Student: The target is an ADP-ribose pyrophosphatase from Halobacteria, possibly just one domain of it, and the binder is a 66-residue minibinder.

Target: MTLTETSRERVDDWLADFSQRYESFERVGVRWELPPDRYDADRQRIAAGENGGAGVHLRNDEGSVLLVRDEGADGWTDPGGKREKGESFEAAARRETREETGVACALTGLLEVHVLEIVDETDPARPTLYSLIAIFAGEPVADDPAPRPAEGETAAVDWFDASPETVGYPEVATRPYPNPA

Starting binder: LEIKGDKIKVILFDEKNKPVGEIPNVSKEKVKKLKYPPSYREKDGITILHYYPKDLTEEQIKELKE

Predicted structure:
């Protein structure tokens, strides 16, 4: 089987599993047209069995959303990151949130599943790769310390009662906030 | 891109990924003329296509509104 076929099959299996375990979630299709070096990095990762990622739309008691801004980026995103081989999406979401912000969270549901089509922007003959990012709803665990950015990785972490002016991808702006625009 | 719902909407996003325009009730016929969208959502029988200004010409945007 090609890497296109195996990665697509893996995503389909994950979608089926999520549909059995969660009552509902929004499905988002995303096409990433990448420079060759970034395409190569994703191809190597997927071929090694390290496919997918997870993040959390994390809301406190006031409904404010915890967001991060990566070092070198100008847009805010949900905390999250790449899934490790053998790790559940839920475990990845909690682990990455703790690593990036210091906040432990409990997941309360699945909001969105992003199905990624990854292509080399310069070479349409290269195989399309398929991946998945799961975005969970979550809340901080009681008695957690105040959020703080991970050294050398995250430039800022803060609570937002409305979507920031600049966000890393559209869905960050369209998820629920207590003070919608 | 295979559209499963009967209703199609286009949302335009600026470079900060904030919505700056919305075009409701777009026909499947007009969508077939567009480049593959950077992203899209399907919810409650509505397909929502996301485009940036660089993805569409002004003429294409005008045609979608017709």
């Amino acid at each position: 089987m090609t890497l296109t076929e195996t990665s697509r099959e893996r995503v389909d299996d994950w979608l089926a599993d999520f549909s059995q375990r969660y009552e509902s979630f929004e499905r988002v299709g995303v096409r990433w047209e990448l420079p060759p070096d970034r395409y190569d990095a994703d191809r190597q990762r997927i071929a090694a069995g390290e496919n997918g990622g997870a993040g959390v739309h994390l809301r406190n008691d006031e409904g404010s959303v915890l967001l991060v801004r990566d070092e070198g980026a100008d847009g805010w995103t949900d905390p999250g990151g790449k899934r490790e081989k053998g790790e559940s999406f839920e475990a990845a979401a909690r682990r990455e949130t703790r690593e990036e912000t210091g906040v432990a969270c409990a997941l309360t549901g699945l909001l969105e599943v992003h199905v990624l089509e990854i292509v080399d922007e310069t070479d349409p003959a290269r195989p399309t790769l398929y991946s998945l990012i799961a975005i969970f709803a979550g809340e901080p665990v009681a008695d957690d310390p105040a959020p703080r950015p991970a050294e050398g990785e995250t430039a800022a972490v803060d609570w937002f009662d409305a979507s920031p002016e600049t966000v890393g991808y559209p869905e960050v702006a369209t998820r629920p906030y207590p003070n919608p625009a | 891109l295979e559209i499963k719902g009967d209703k199609i909407k286009v949302i335009l996003f600026d470079e900060k990924n904030k919505p700056v325009g919305e075009i409701p009730n777009v026909s499947k016929e007009k969508v077939k003329k567009l480049k593959y969208p950077p992203s899209y959502r399907e919810k409650d029988g509505i397909t929502i296509l996301h485009y940036y200004p660089k993805d569409l010409t002004e003429e294409q945007i005008k045609e979608l509104k017709e």

What is the site like?

Tutor: It combines target strands, at E26 to R31, E112 and E117, with the E165 to Y169 loop and helical P170, E171, A173 and T174. The binder's third strand pairs with the target's G29 and R31, while its K16 to K18 loop meets the target loop. All structures and effects here come from computational prediction, not measurement.

Student: With the starting binder as the reference, what does E42D do?

Tutor: Predicted binding is much weaker. Binder E42, in the third strand, only grazes target R27, yet the mutant has no reliable docking position. Aspartate suits strands less well than glutamate, which may unsettle the pairing.

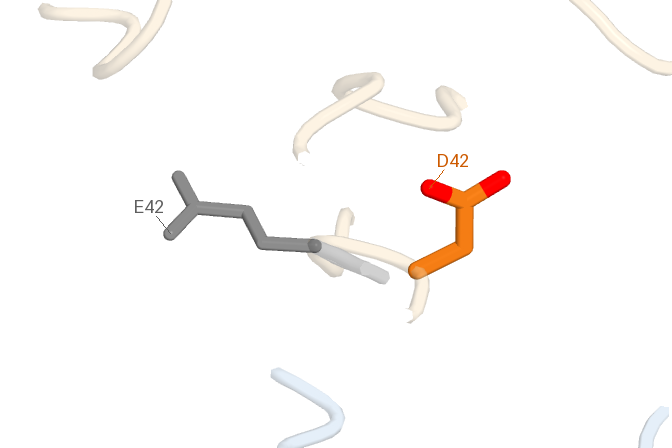
Binder E42D, overlaid on the reference pose, with the old side chain gray and the new one orange; target residues, blue in these close-ups, are too distant to appear. Only one of the repeated predictions is pictured each time, with dashes for its possible hydrogen bonds; the text goes by what most predictions agree on, which may be fewer bonds.

Student: What about K16S, in the loop?

Tutor: Predicted binding is about unchanged. Serine gives up lysine's salt bridge to target E165 but hydrogen-bonds to T166, and the backbone bond to V167 survives. The salt bridge seems replaceable.

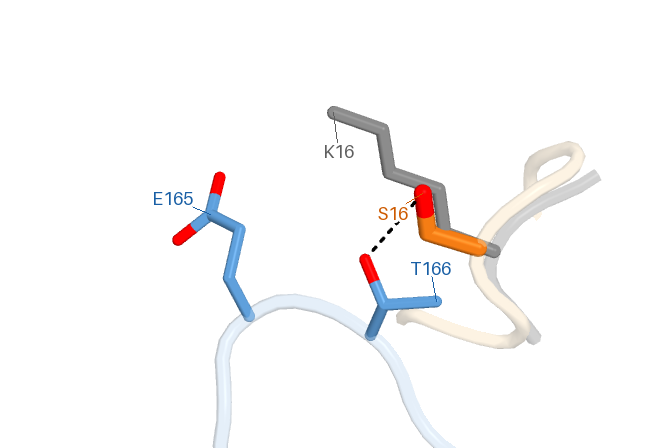
Binder K16S beside target E165 and T166.

Student: And P37M, just before the third strand?

Tutor: It is expected to hurt badly. Either residue merely brushes target R31, but binder Y36 loses its hydrogen bond to target E117. Binder K4 also nears the like-charged target R27, while binder E42 gains a backbone bond to that residue. Proline's rigidity may set how the strand lies.

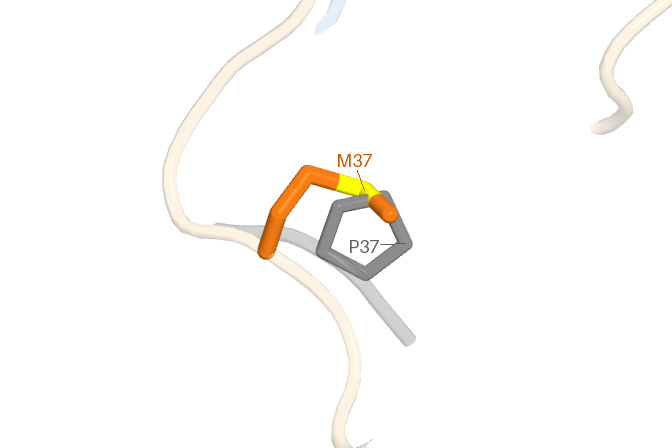
Binder P37M, with no target residue near enough to draw.

Student: How does the double mutant N17G/Y36N fare?

Tutor: Its predicted binding is weaker. Binder N17 hydrogen-bonds to the backbone of target V167 and G168 and rests against V167, Y169 and P170; glycine keeps almost none of this. At 36, asparagine loses tyrosine's packing against target R31 and its bond to E117. Either substitution could be responsible.

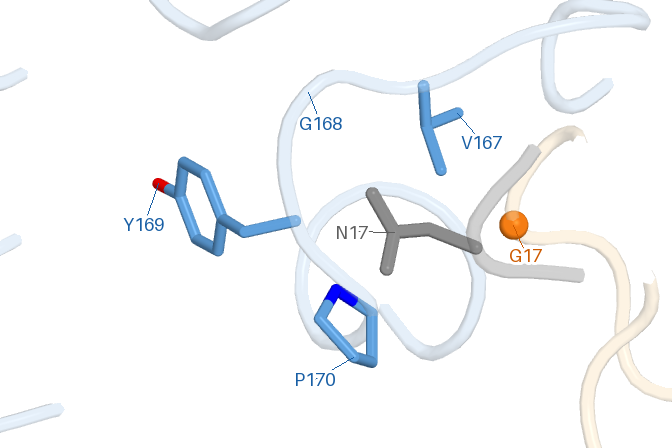
Binder N17G with target V167, G168, Y169 and P170.

Student: What happens with K43T?

Tutor: It is expected to make little difference. Both side chains, in the third strand, make only glancing contact with target E26. A backbone bond appears between binder E42 and target R27, without evident benefit.

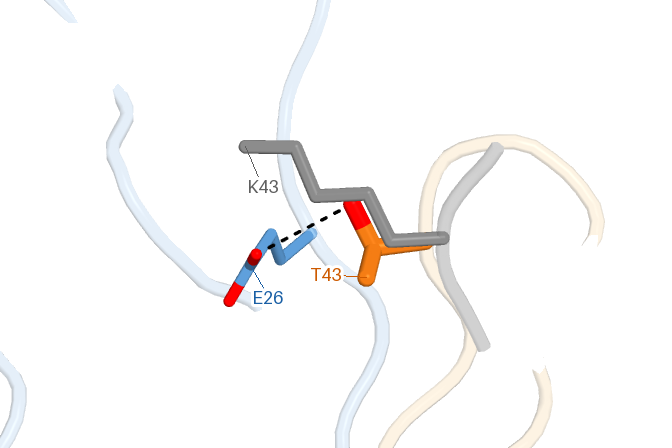
Binder K43T near target E26.

Student: And R41E/E42L, in the same strand?

Tutor: Predicted binding is far weaker, with no dependable placement of the binder. Its R41 normally forms a salt bridge with target E26, lies against V28 and hydrogen-bonds to T174. Glutamate would plausibly be repelled there, but position 42 changes too, so the blame cannot be assigned.

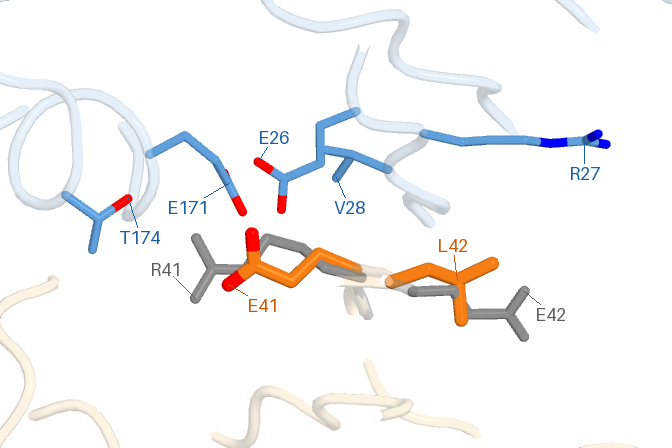
Binder R41E/E42L overlaid on the reference pose, with target E26, R27, V28, E171 and T174.

Student: What does Y52F do, in the fourth strand?

Tutor: It is expected to hurt. Tyrosine just reaches target P170, whereas phenylalanine, lacking the hydroxyl, sits more fully against it. That closer contact does not explain the loss.

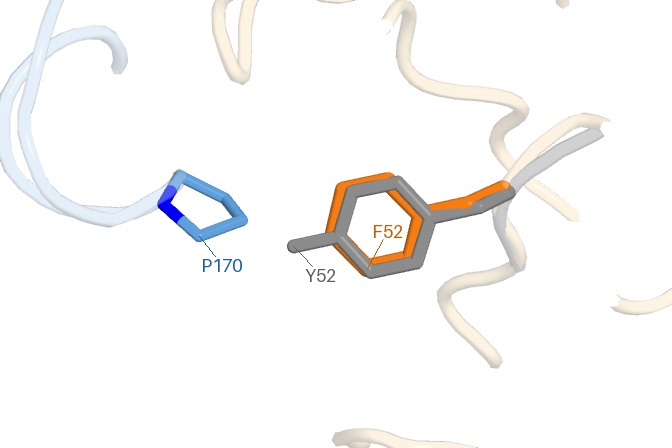
Binder Y52F beside target P170.

Student: And nearby H50F?

Tutor: Predicted binding becomes much weaker. Histidine lightly touches target P170 and E171, while phenylalanine leans on P170. A wholly nonpolar ring may be a poor neighbour for the acidic E171.

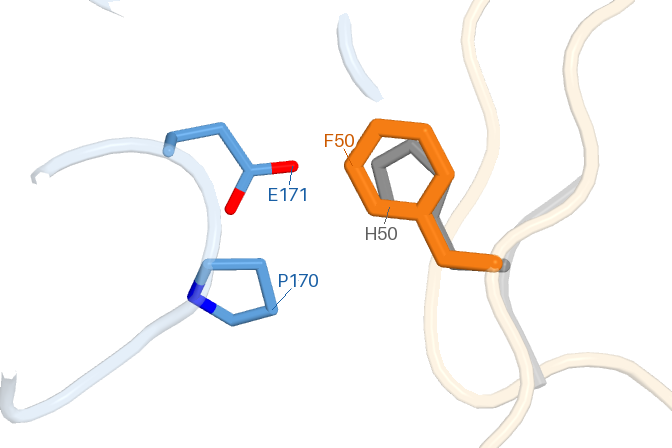
Binder H50F with target P170 and E171.

Student: What about K32L/Y36E?

Tutor: The pair leaves predicted binding roughly level. Position 32, in the binder's helix, makes no lasting target contact. Glutamate at 36 loses tyrosine's contacts and sits near the like-charged target E117, while binder S39 gains a hydrogen bond to target E171. Compensation is possible, but Y36 looks dispensable here, which makes N17G the likelier problem in N17G/Y36N.

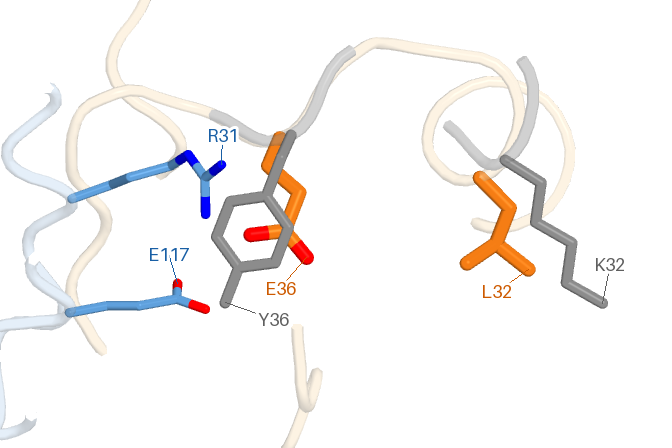
Binder K32L/Y36E with target R31 and E117.

Student: How does P37L compare with the reference?

Tutor: It is expected to hurt severely. Leucine has no persistent target contact and, as with methionine, binder Y36 loses its bond to target E117. Since K32L/Y36E tolerates losing that bond, the likelier cause is the backbone shape that proline imposes.

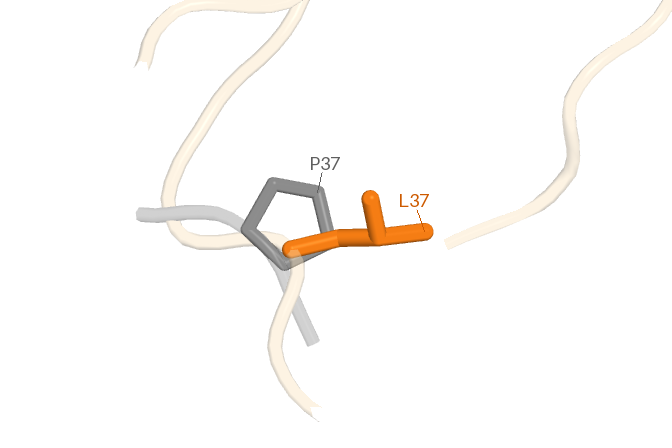
Binder P37L, with no target residue within drawing range.

Student: And K16H?

Tutor: Predicted binding is stronger, so this mutant becomes the reference. Histidine trades the salt bridge with target E165 for a hydrogen bond to T166, still resting on T166 and keeping the backbone bond to V167. Serine makes the same contacts without a gain, so they alone cannot explain it.

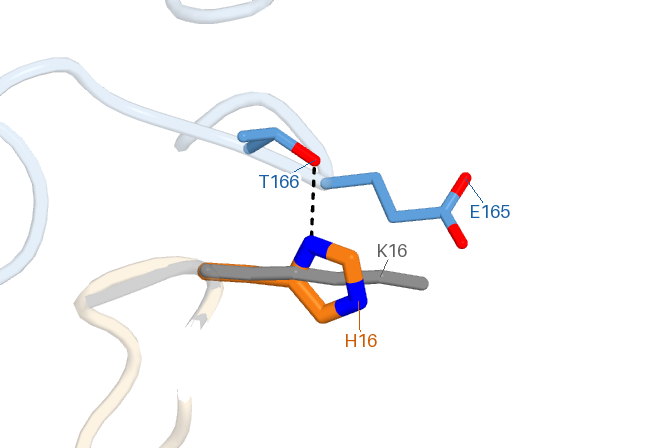
Binder K16H beside target E165 and T166.

Student: On that background, what does I46V/P53I do?

Tutor: It is expected to help, and both substitutions carry forward. Neither position, 46 in the fourth strand or 53 in a loop, is in steady contact with the target before or after. However, binder S39 gains a hydrogen bond to target E171, and binder R41 now lies against target E26 and forms a salt bridge with E112. The pair may subtly reposition the strands, though their separate contributions are unknown.

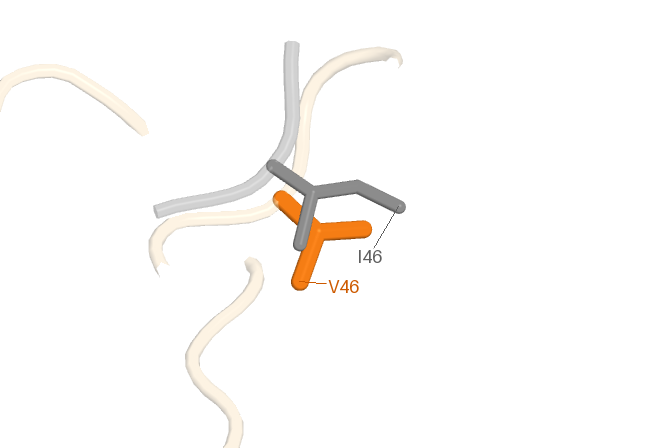
Binder I46V, with no target residue close enough to show.

Student: What does H50F do in this reference?

Tutor: Predicted binding is weaker. Binder H50 now hydrogen-bonds to target E171, which phenylalanine cannot do, though it nestles against P170 and E171. Binder R41 also switches a salt bridge from target E112 to E171. Both backgrounds suggest that E171 prefers a polar partner at 50.

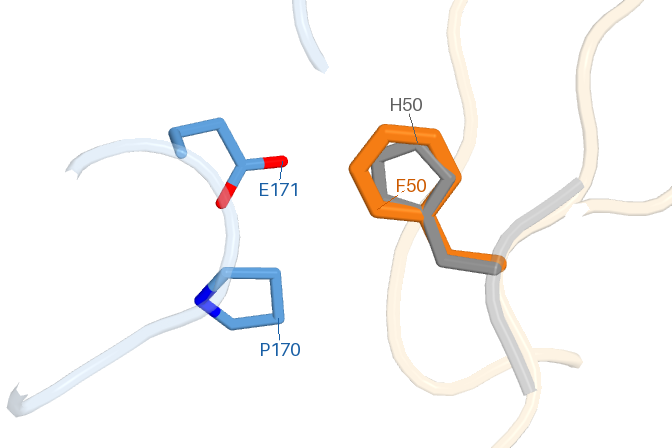
Binder H50F in the updated reference, with target P170 and E171.

Student: What about P38I, in the third strand?

Tutor: This substitution is expected to help, and it joins the reference. Isoleucine keeps the backbone hydrogen bond to target R31 and adds contact with P170, while binder H50 settles against target E171. A branched, strand-favoring side chain plausibly suits both the pairing and the nonpolar ring of P170.

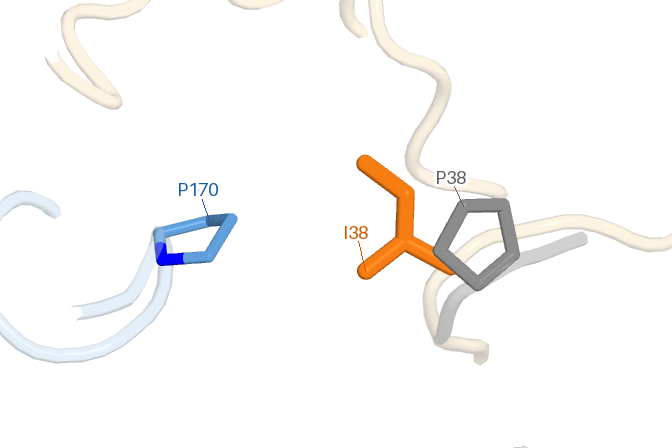
Binder P38I beside target P170.

Student: And Y52F with I38 in place?

Tutor: Predicted binding hardly moves. Both rings now only skim target P170. The penalty seen in the starting binder apparently depends on background, but neither setting favors phenylalanine.

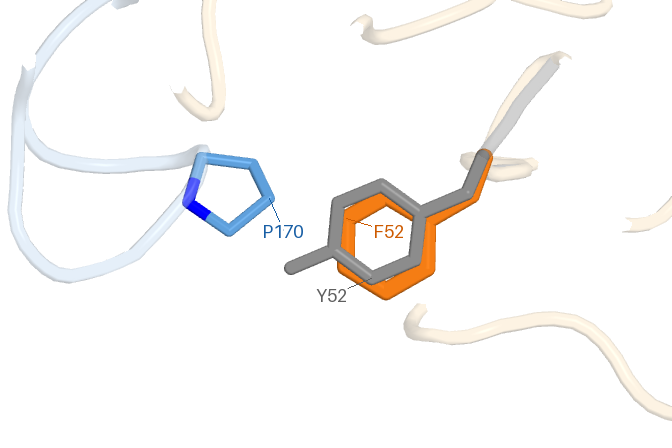
Binder Y52F in the I38 background, near target P170.

Student: What does H16R do?

Tutor: It is expected to be roughly neutral, so histidine stays. Arginine exchanges the hydrogen bond to target T166 for a salt bridge with E165, keeping the T166 packing and the V167 backbone bond. Either polar contact seems to serve.

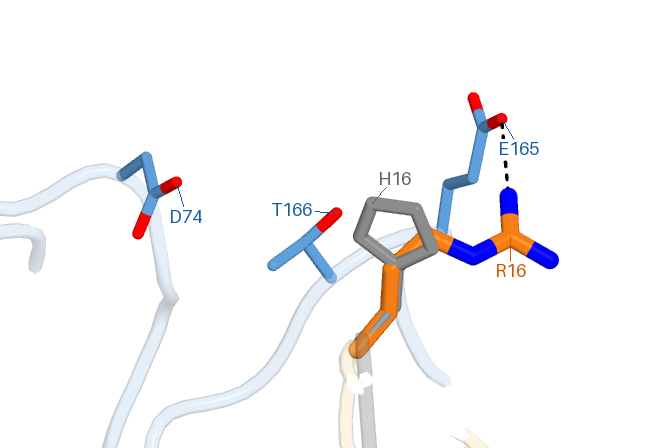
Binder H16R with target D74, E165 and T166.

Student: And E42K?

Tutor: Predicted binding stays about the same. Lysine loses the faint contact with target R27, and binder H50 no longer presses against target E171. With charge reversal tolerated, the E42D result more likely reflects strand preference or side-chain length than charge.

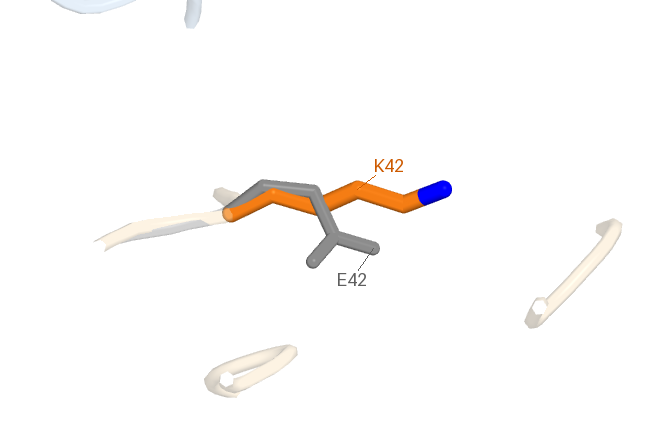
Binder E42K, with no target residue near enough to include.

Student: Which design comes out best overall?

Tutor: The one carrying K16H/P38I/I46V/P53I. Its predicted binding is far stronger than the starting binder's, and its interface is modelled with confidence.

Final binder: LEIKGDKIKVILFDEHNKPVGEIPNVSKEKVKKLKYPISYREKDGVTILHYYIKDLTEEQIKELKE

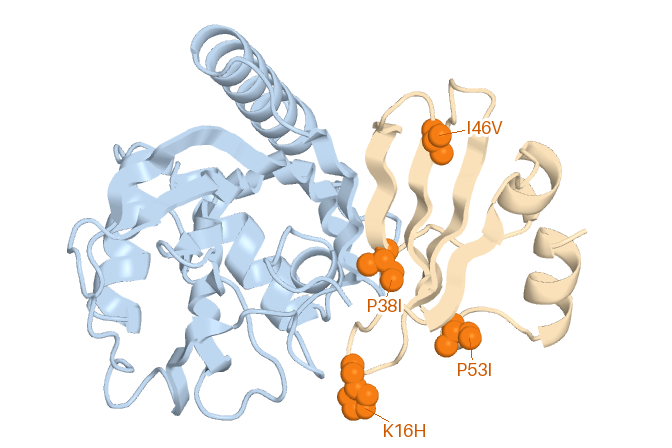
The final complex, with the target pale blue, the binder pale orange and side chains that differ from the start as orange spheres.

Student: So what does this target want from a binder?

Tutor: The predictions favor a strand whose backbone, at binder positions 38 and 40, pairs with target R31 and G29, with proline kept at 37 and isoleucine at 38. Binder I38 and F13 give target P170 nonpolar cover. The acidic residues take polar or positive partners: binder S39 and H50 for target E171, R41 for E26 and E112, and K18 for E165. Binder K43 also reaches target E26, though it was replaceable in the starting design.

At the target loop, they favor histidine or arginine at binder position 16, with its backbone bonded to V167, and asparagine at 17 to hold the target backbone. Away from the interface, binder V46 and I53 are favored as a pair.

They argue against aspartate at 42, methionine or leucine at 37, and phenylalanine at 50, while phenylalanine at 52 is neutral at best. Glycine at 17 and glutamate at 41 are also suspect, although each appears only alongside another substitution.